Nanobody designs against a Trm112 family protein

A helical tyrosine marks this site on a Trm112 family protein from unclassified Gammaproteobacteria. Around it lie loops bearing aromatic and aliphatic side chains, interspersed with aspartates and arginines. The binder is a 119-residue nanobody. All structures and binding outcomes here are computed, not measured.

Target, possibly one domain of the full protein: MSIENSFLEYICCPITKQPLDFVSKELLSKINHSINKSKISRKDGRSIDYSLTNALITKDKTIIYPVYDDFPILIEDYAILMEQIK

Starting nanobody: QVQLAETGGGLVQPGGARTLSCAASESISSFVIVGWYRQAPGKPRELVAEIIARSTLNYGDSLKGRFTISRDNAANTVNLQMNNLAPEDTALYYCNAIRLRNFIFTTYWGQGTQVTVSS

Modelled complex:
């Protein structure tokens, strides 16, 4: 049993209340590639020009939250909508 | 309760520089996000700079390069270095900090320090 699975029991999406999972390494790479190649905005409208070290995603795969230094930033303003990721 | 105190404001000549400091009543390292916002008269409050977690920096649009945010753990402050100031930088500057404890995010604001760039 990984500590990550136990941690996920205690959190949910602050917007939709959905369960959250960590993104795969493949998806994280895709997200960071999109950040590098195009203008990606947080839900508060501010642009992101920094790479994510990890991220959480809703079960329906529509909303991601950055994780920095093992801190999940579960704040609506910092959410990133997956519709922006190509 | 957490208290944030800004210092370093005042009157500055155009093209000048100024460093703002935000002192916290608790260790700065206890906050997951620290930052600076500003509000000019008649305008909404806007992000100037923030440090997310240990070292991820984000700046307000068009401020990167002129403004630099840093954390000084020895002084227990969050500092904002502002260079090449212009009248449009005139605003009340607020320190902001966000704590994560028991899966709850709590936001704290300072009272602000005025920076006025003479025209």
């Amino acid at each position: 049993m990984s500590i990550e699975n136990s941690f996920l029991e205690y959190i949910c999406c602050p917007i939709t209340k959905q369960p959250l999972d960590f993104v795969s390494k493949e998806l994280l790479s895709k997200i960071n590639h999109s950040i590098n190649k195009s203008k990606i905005s947080r839900k508060d409208g501010r642009s992101i020009d920094y790479s994510l070290t990890n991220a959480l995603i809703t079960k329906d795969k529509t909303i991601i939250y950055p994780v920095y230094d093992d801190f999940p930033i579960l704040i609506e303003d910092y959410a990133i909508l997956m519709e922006q990721i190509k | 309760q957490v208290q944030l105190a800004e210092t370093g404001g005042g009157l500055v000549q155009p093209g000048g520089a100024r460093t703002l400091s935000c002192a916290a009543s608790e260790s700065i390292s206890s906050f997951v996000i620290v930052g600076w916002y500003r509000q000019a008269p008649g305008k909404p409050r806007e992000l100037v700079a923030e440090i997310i977690a240990r070292s991820t920096l984000n700046y307000g649009d068009s401020l990167k390069g002129r403004f630099t945010i840093s954390r000084d753990n020895a002084a227990n402050t969050v500092n904002l270095q502002m260079n090449n100031l212009a009248p449009e930088d005139t605003a009340l500057y607020y320190c902001n900090a966000i704590r994560l404890r028991n899966f709850i995010f709590t936001t704290y604001w300072g009272q602000g320090t005025q920076v006025t760039v003479s025209s």

Numbering runs sequentially along each chain, without an antibody scheme, and mutations are always in the binder. At the start, that tyrosine, target Y78, meets binder I33 in CDR1 and E50 and I52 in CDR2. CDR3 covers a greasy patch that includes target I11 and I75. Each design is made from and compared with the working design, the best so far, initially this starting sequence.

The E50H+R54K+T56R+N58S variant is predicted to bind far less strongly. These CDR2 mutations remove binder E50's salt bridge to target R42 and alter the residues facing target D69, Y50 and Y68. Losing an acid and adding an arginine may be unwelcome near R42, but no reliable pose emerges to show the new contacts.

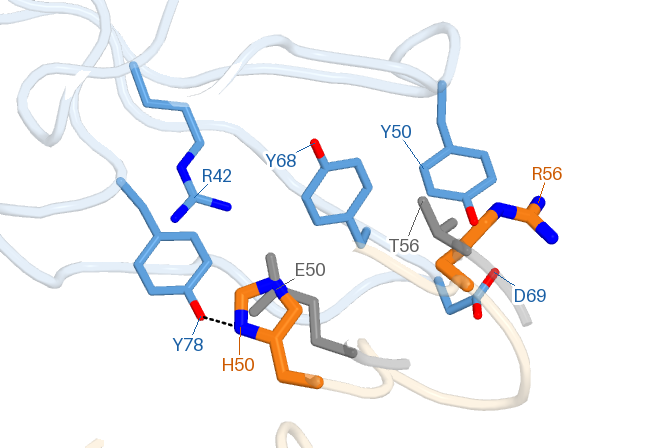
E50H and T56R near target R42, Y50, Y68 and Y78, with old side chains gray, new ones orange and target residues blue. The close-ups each come from a single predicted structure, whose polar contacts are dashed; the text counts only contacts that most of the models share.

There is reason to expect that I52F+R54N+L57W, also in CDR2, makes binding much weaker. Binder I52 normally nestles against target Y68, I73 and Y78, where a phenyl ring may fit poorly, and asparagine cannot reproduce R54's salt bridge to target D69. L57 only grazes target Y50. The variant's placement is uncertain, and the starting sequence stays.

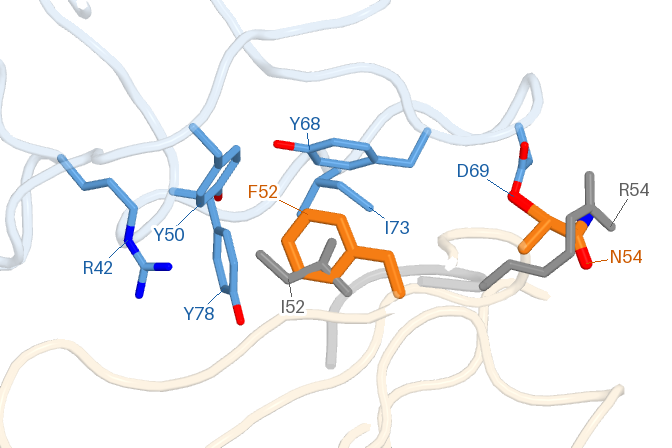
I52F and R54N with target Y68, D69, I73 and Y78.

Versus the working design, T56V+I98R is predicted to bind better. In CDR2, valine keeps threonine's shape and its contacts with target Y50 and Y68, offering the rings a methyl in place of a hydroxyl. In CDR3, position 98 trades contact with target I75 for a salt bridge to target D77. Either could outweigh the loss of binder K64's salt bridge to target D49 and binder F105's contact with target L74. Both mutations carry forward.

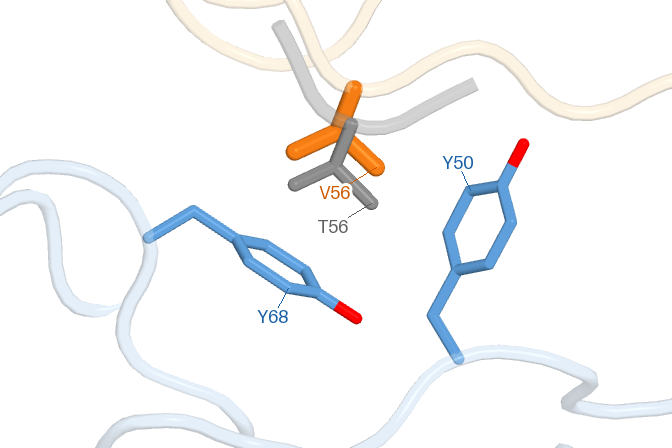
T56V beside target Y50 and Y68.

Prediction: I33L+S55H+R98I in the binder greatly weakens binding. Binder L33 still meets target Y78, and H55 in CDR2 merely brushes target D69. Position 98 returns to target I75 and gives up the D77 salt bridge. That is the most visible loss, though the other mutations may contribute.

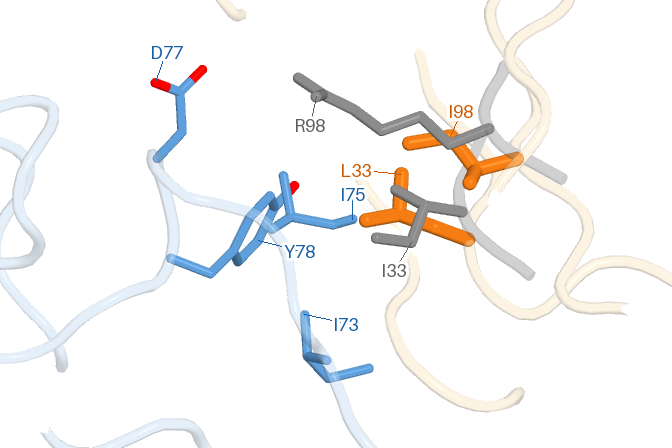
I33L and R98I among target I73, I75, D77 and Y78.

The A53F+R98F variant probably binds less strongly, according to the modelling. In CDR2, binder F53 keeps alanine's contact with target Y68 and reaches F71 and I73 while leaving D69. Binder F98 rests on target I75 but cannot pair with D77, and binder V32 and F103 lose target F71 and Y10, respectively. The added aromatic surface apparently fails to cover these losses.

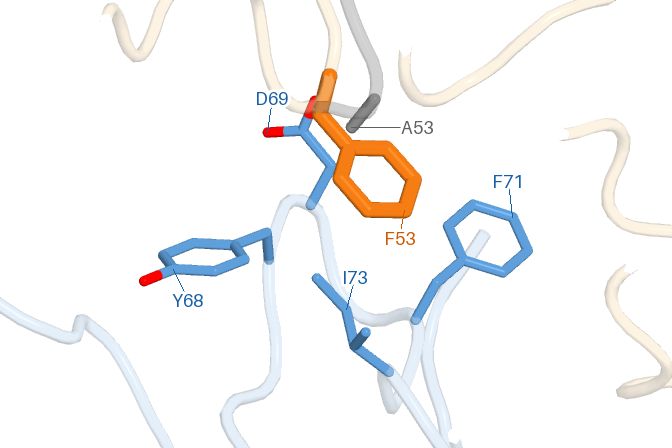
A53F with target Y68, D69, F71 and I73.

Binding is expected to be much weaker with I52E+A53R+F103L. The model finds no convincing arrangement for the complex. Binder E52 would put a charge against hydrophobic target I73 and the neighboring tyrosines, R53 would add another next door, and L103 removes the CDR3 ring that lies against target F7, Y10 and I11. Any of these could be responsible.

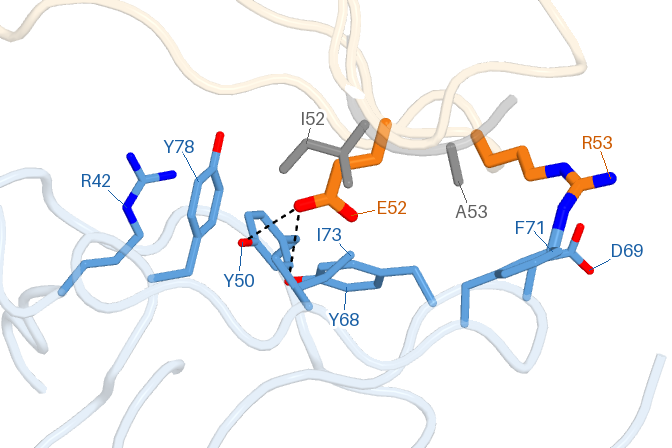
I52E and A53R near target Y68, D69, I73 and Y78.

Against the working design, I33T+A53M+F105L is predicted to bind better. Binder M53 reaches target F71 and I73 while retaining Y68 and D69, perhaps because a flexible chain adapts to this uneven surface. The smaller T33 still touches target Y78. In CDR3, L105 keeps target I75 but loses I73, and binder L100 gains target L74. A salt bridge from binder D61 to target R46 disappears. Methionine's reach is a plausible, unisolated source of the gain, and all three mutations enter the working design.

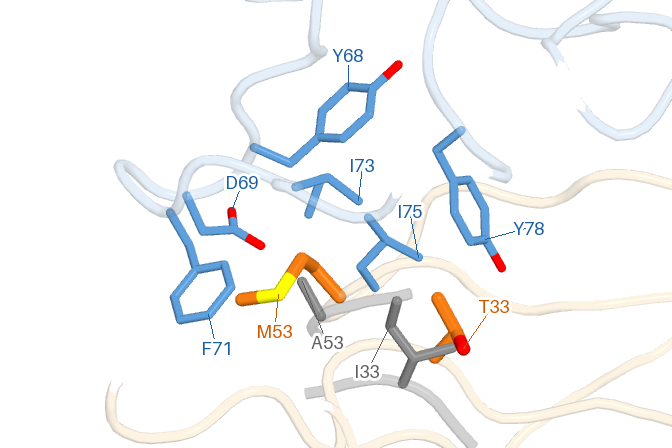
A53M and I33T with target Y68, D69, F71, I73 and Y78.

As modelled, E50Q+F103Y in the binder sharply weakens binding. Both mutations look conservative, yet the complex cannot be placed with confidence. Glutamine can hydrogen-bond but lacks the charge binder E50 presents to target R42. Tyrosine adds a hydroxyl where binder F103 meets target Y10 and I11, possibly without a partner for it.

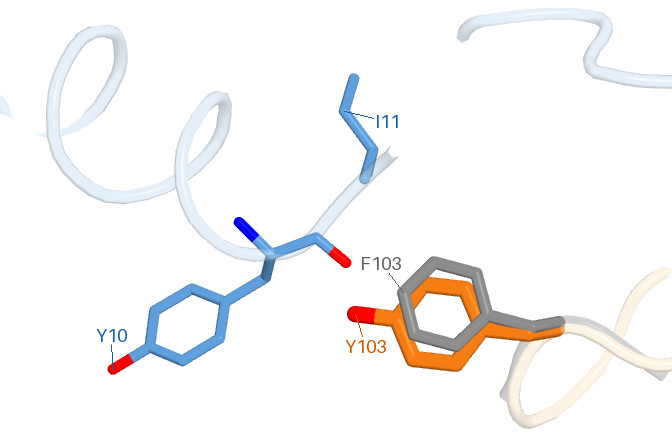
F103Y beside target Y10 and I11, with the variant laid onto the earlier design's pose.

The R98Y+L100R variant is predicted to bind far less strongly. Binder Y98 exchanges the salt bridge to target D77 for contact with I75, while R100 keeps target F71 but loses L74. In CDR2, I52 loses target I73 and R54 loses its backbone hydrogen bond with target D69. A new hydrogen bond from binder T33 to target Y78 seems too little compensation.

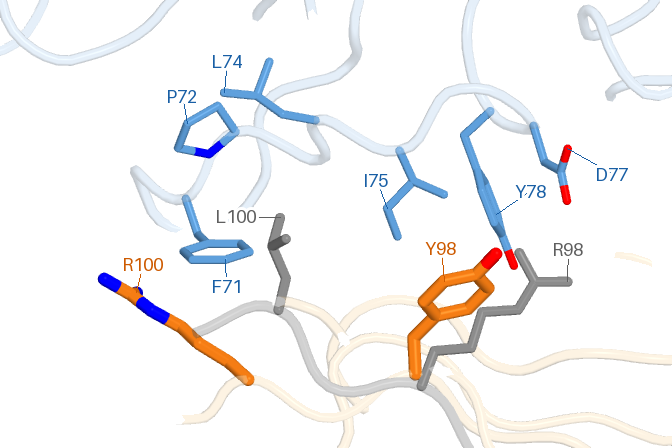
L100R and R98Y with target F71, L74, I75 and D77.

There is reason to expect that T33V+I52D+F103Y leaves binding much weaker. Binder V33 is a modest change beside target Y78, but D52 would bury a short acid among target Y50, Y68, I73 and Y78, a likely cost in desolvation. The extra hydroxyl at binder position 103 is present again. With no dependable pose, the causes cannot be separated.

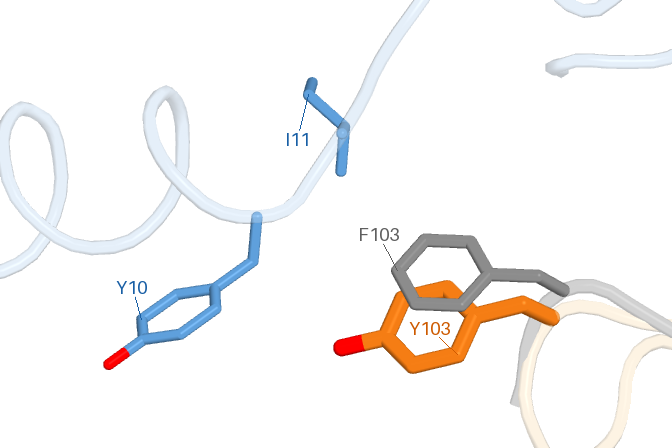
F103Y near target Y10 and I11, shown by overlaying the variant on the earlier design's pose.

Compared with the working design, I52Y+M53Y+R98G is computed to bind far worse. Adjacent tyrosines may crowd the CDR2 surface facing target Y68 and I73, while glycine at 98 leaves no side chain to meet target D77. These are inferences from the old contacts, since the new binding mode is unresolved.

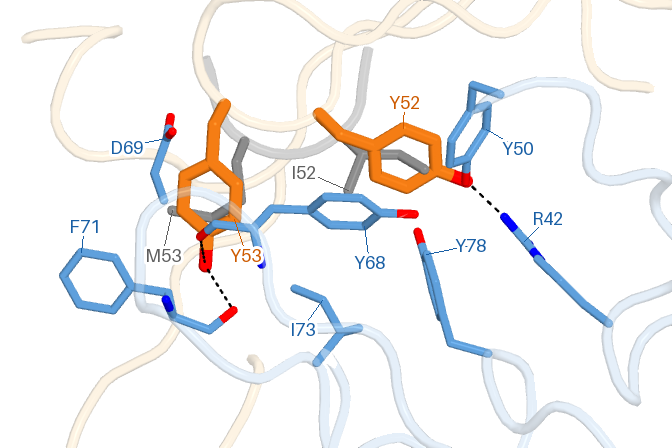
I52Y and M53Y near target Y68, F71, I73 and Y78.

Prediction: R54Q+L57I in the binder weakens binding. Binder R54's salt bridge and backbone hydrogen bond with target D69 vanish, Q54 finds no stable partner, and neighboring M53 also lets go of D69. I57 skims target D49 and Y50 just as leucine does. The contacts therefore point toward the missing arginine, although it is not tested alone.

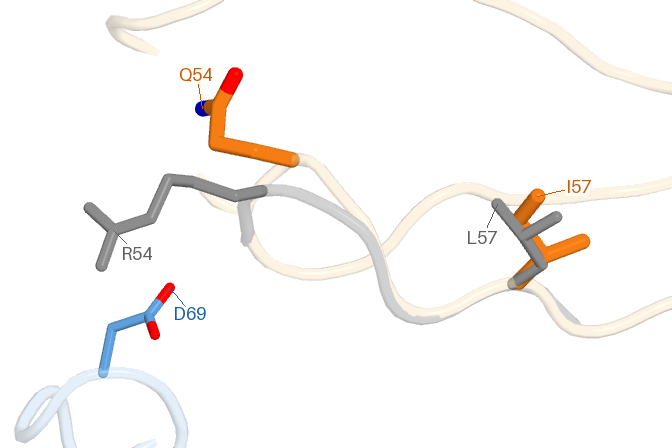
L57I and R54Q, with target D69 drawn.

The E50M+I52V+L100Y variant probably binds far less strongly, and its predicted pose is unreliable. Methionine removes the acid that links the binder to target R42 and Y78. Valine shortens the side chain filling the space by target Y68 and I73, and tyrosine adds bulk where binder L100 meets target F71 and L74. Each is a plausible cost.

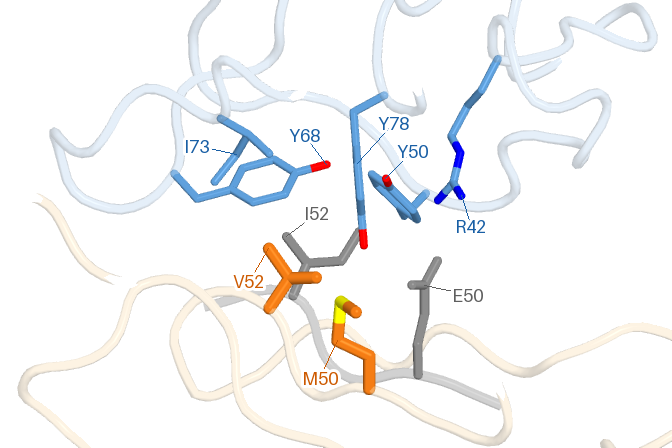
I52V and E50M among target R42, Y68, I73 and Y78.

M53P+L100D+F103L is expected to make binding much weaker. Proline removes methionine's reach toward target F71 and I73 and may distort CDR2. In CDR3, D100 brings charge to nonpolar target F71 and L74, and L103 offers less surface to target Y10 and I11. No trustworthy complex is obtained to test these explanations.

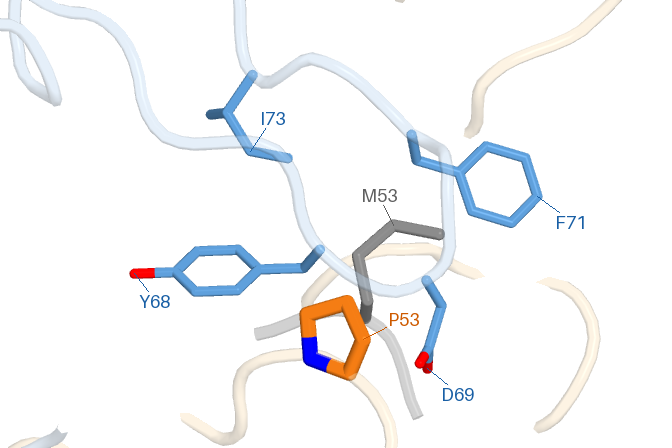
M53P with target Y68, D69, F71 and I73.

Versus the working design, F31R+L57T+L100A+L105Y is predicted to bind better. Binder Y105 lies across target I73, L74 and I75 and hydrogen-bonds to the backbone of target P72, putting both ring and hydroxyl to use. A100 keeps target F71 and releases L74, possibly making room for that ring. In CDR1, R31 reaches target F71, which F31 did not steadily touch, while T57 stays peripheral. Binder R98 gains target I75 and Y78, and F103 gains target F71. Binder V32 and M53 lose that ring, and M53 also leaves target D69. The four mutations carry forward, with the credit undivided.

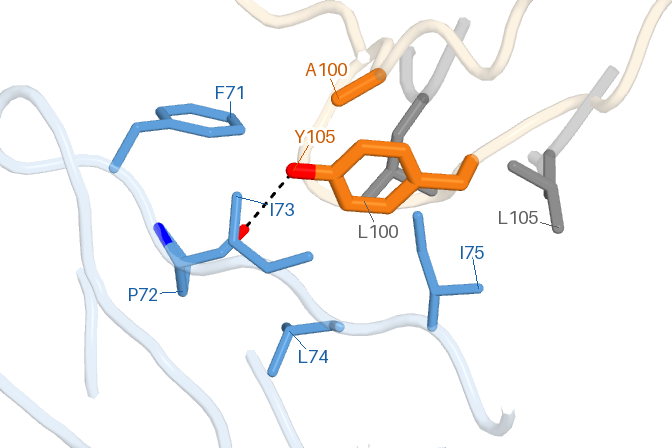
L105Y and L100A along target F71, P72, I73, L74 and I75.

By computation, T33I+V56I+A100I in the binder greatly weakens binding. Binder I33 adds target I73 to its Y78 contact and I100 keeps target F71, but I56 loses target Y68. Binder M53, F103 and Y105 also lose target I73, F71 and L74, respectively. Together, the larger side chains may be nudging their neighbors off the surface.

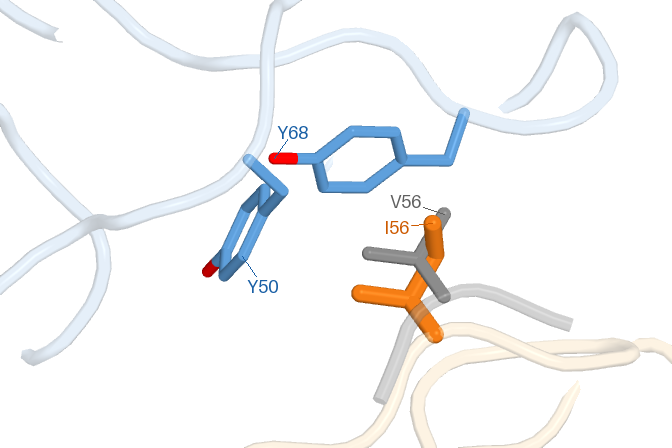
V56I beside target Y50 and Y68.

The R31Y+R54N+Y59F variant is predicted to bind far less strongly. Binder Y31 loses target F71, and N54 only glances off target D69, without arginine's salt bridge or the backbone hydrogen bond. Position 59 in CDR2 has no steady target contact before or after. Binder Y105 loses target I73, and new contacts from binder V32 and M53 apparently do not make up the difference.

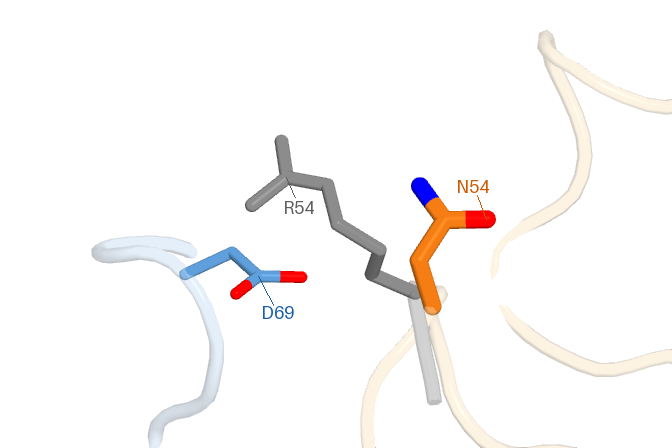
R54N next to target D69.

The best design overall is the one reached with F31R+L57T+L100A+L105Y. It differs from the start by F31R+I33T+A53M+T56V+L57T+I98R+L100A+F105Y and is predicted to bind far better, with a confidently modelled interface.

Final nanobody: QVQLAETGGGLVQPGGARTLSCAASESISSRVTVGWYRQAPGKPRELVAEIIMRSVTNYGDSLKGRFTISRDNAANTVNLQMNNLAPEDTALYYCNARRARNFIYTTYWGQGTQVTVSS

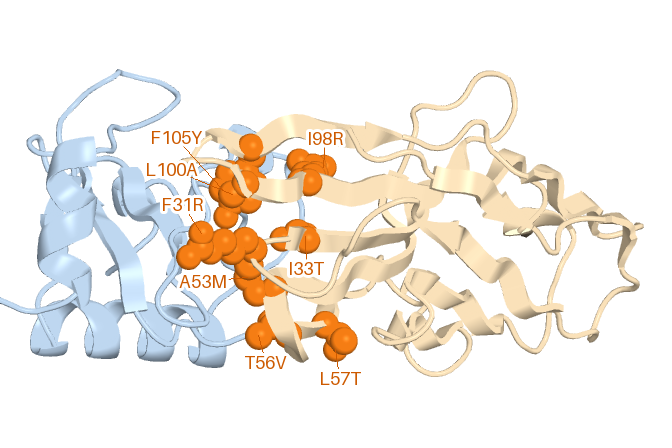
The final complex, with the target pale blue, the binder pale orange and side chains that differ from the start as orange spheres.

The predictions favor a binder that covers the target's hydrophobic loop and tyrosines while pairing with the surrounding charges. That means an acid at binder 50 for target R42 and Y78, and arginines at 54 and 98 for target D69 and D77. Framework L47 and K64 add contacts with target R46 and D49.

For the nonpolar surface, they favor isoleucine at binder 52 and valine at 56 against target Y50 and Y68, flexible methionine at 53 toward target Y68 and I73, and phenylalanine at 103 against target F7, I11, F71 and P72. Tyrosine at 105 covers target I73 to I75 and bonds to the P72 backbone. In the final setting these go with small residues at 33 and 100 and an arginine at 31 lying against target F71.

The predictions disfavor replacing binder E50, I52 or F103, since every design that does so loses a reliable pose, and every design giving up R54 or R98 also falls behind. Charge or rings at 52 and simultaneous enlargement of 33, 56 and 100 look best avoided. Because the mutations always come in groups, each single-position preference remains an inference.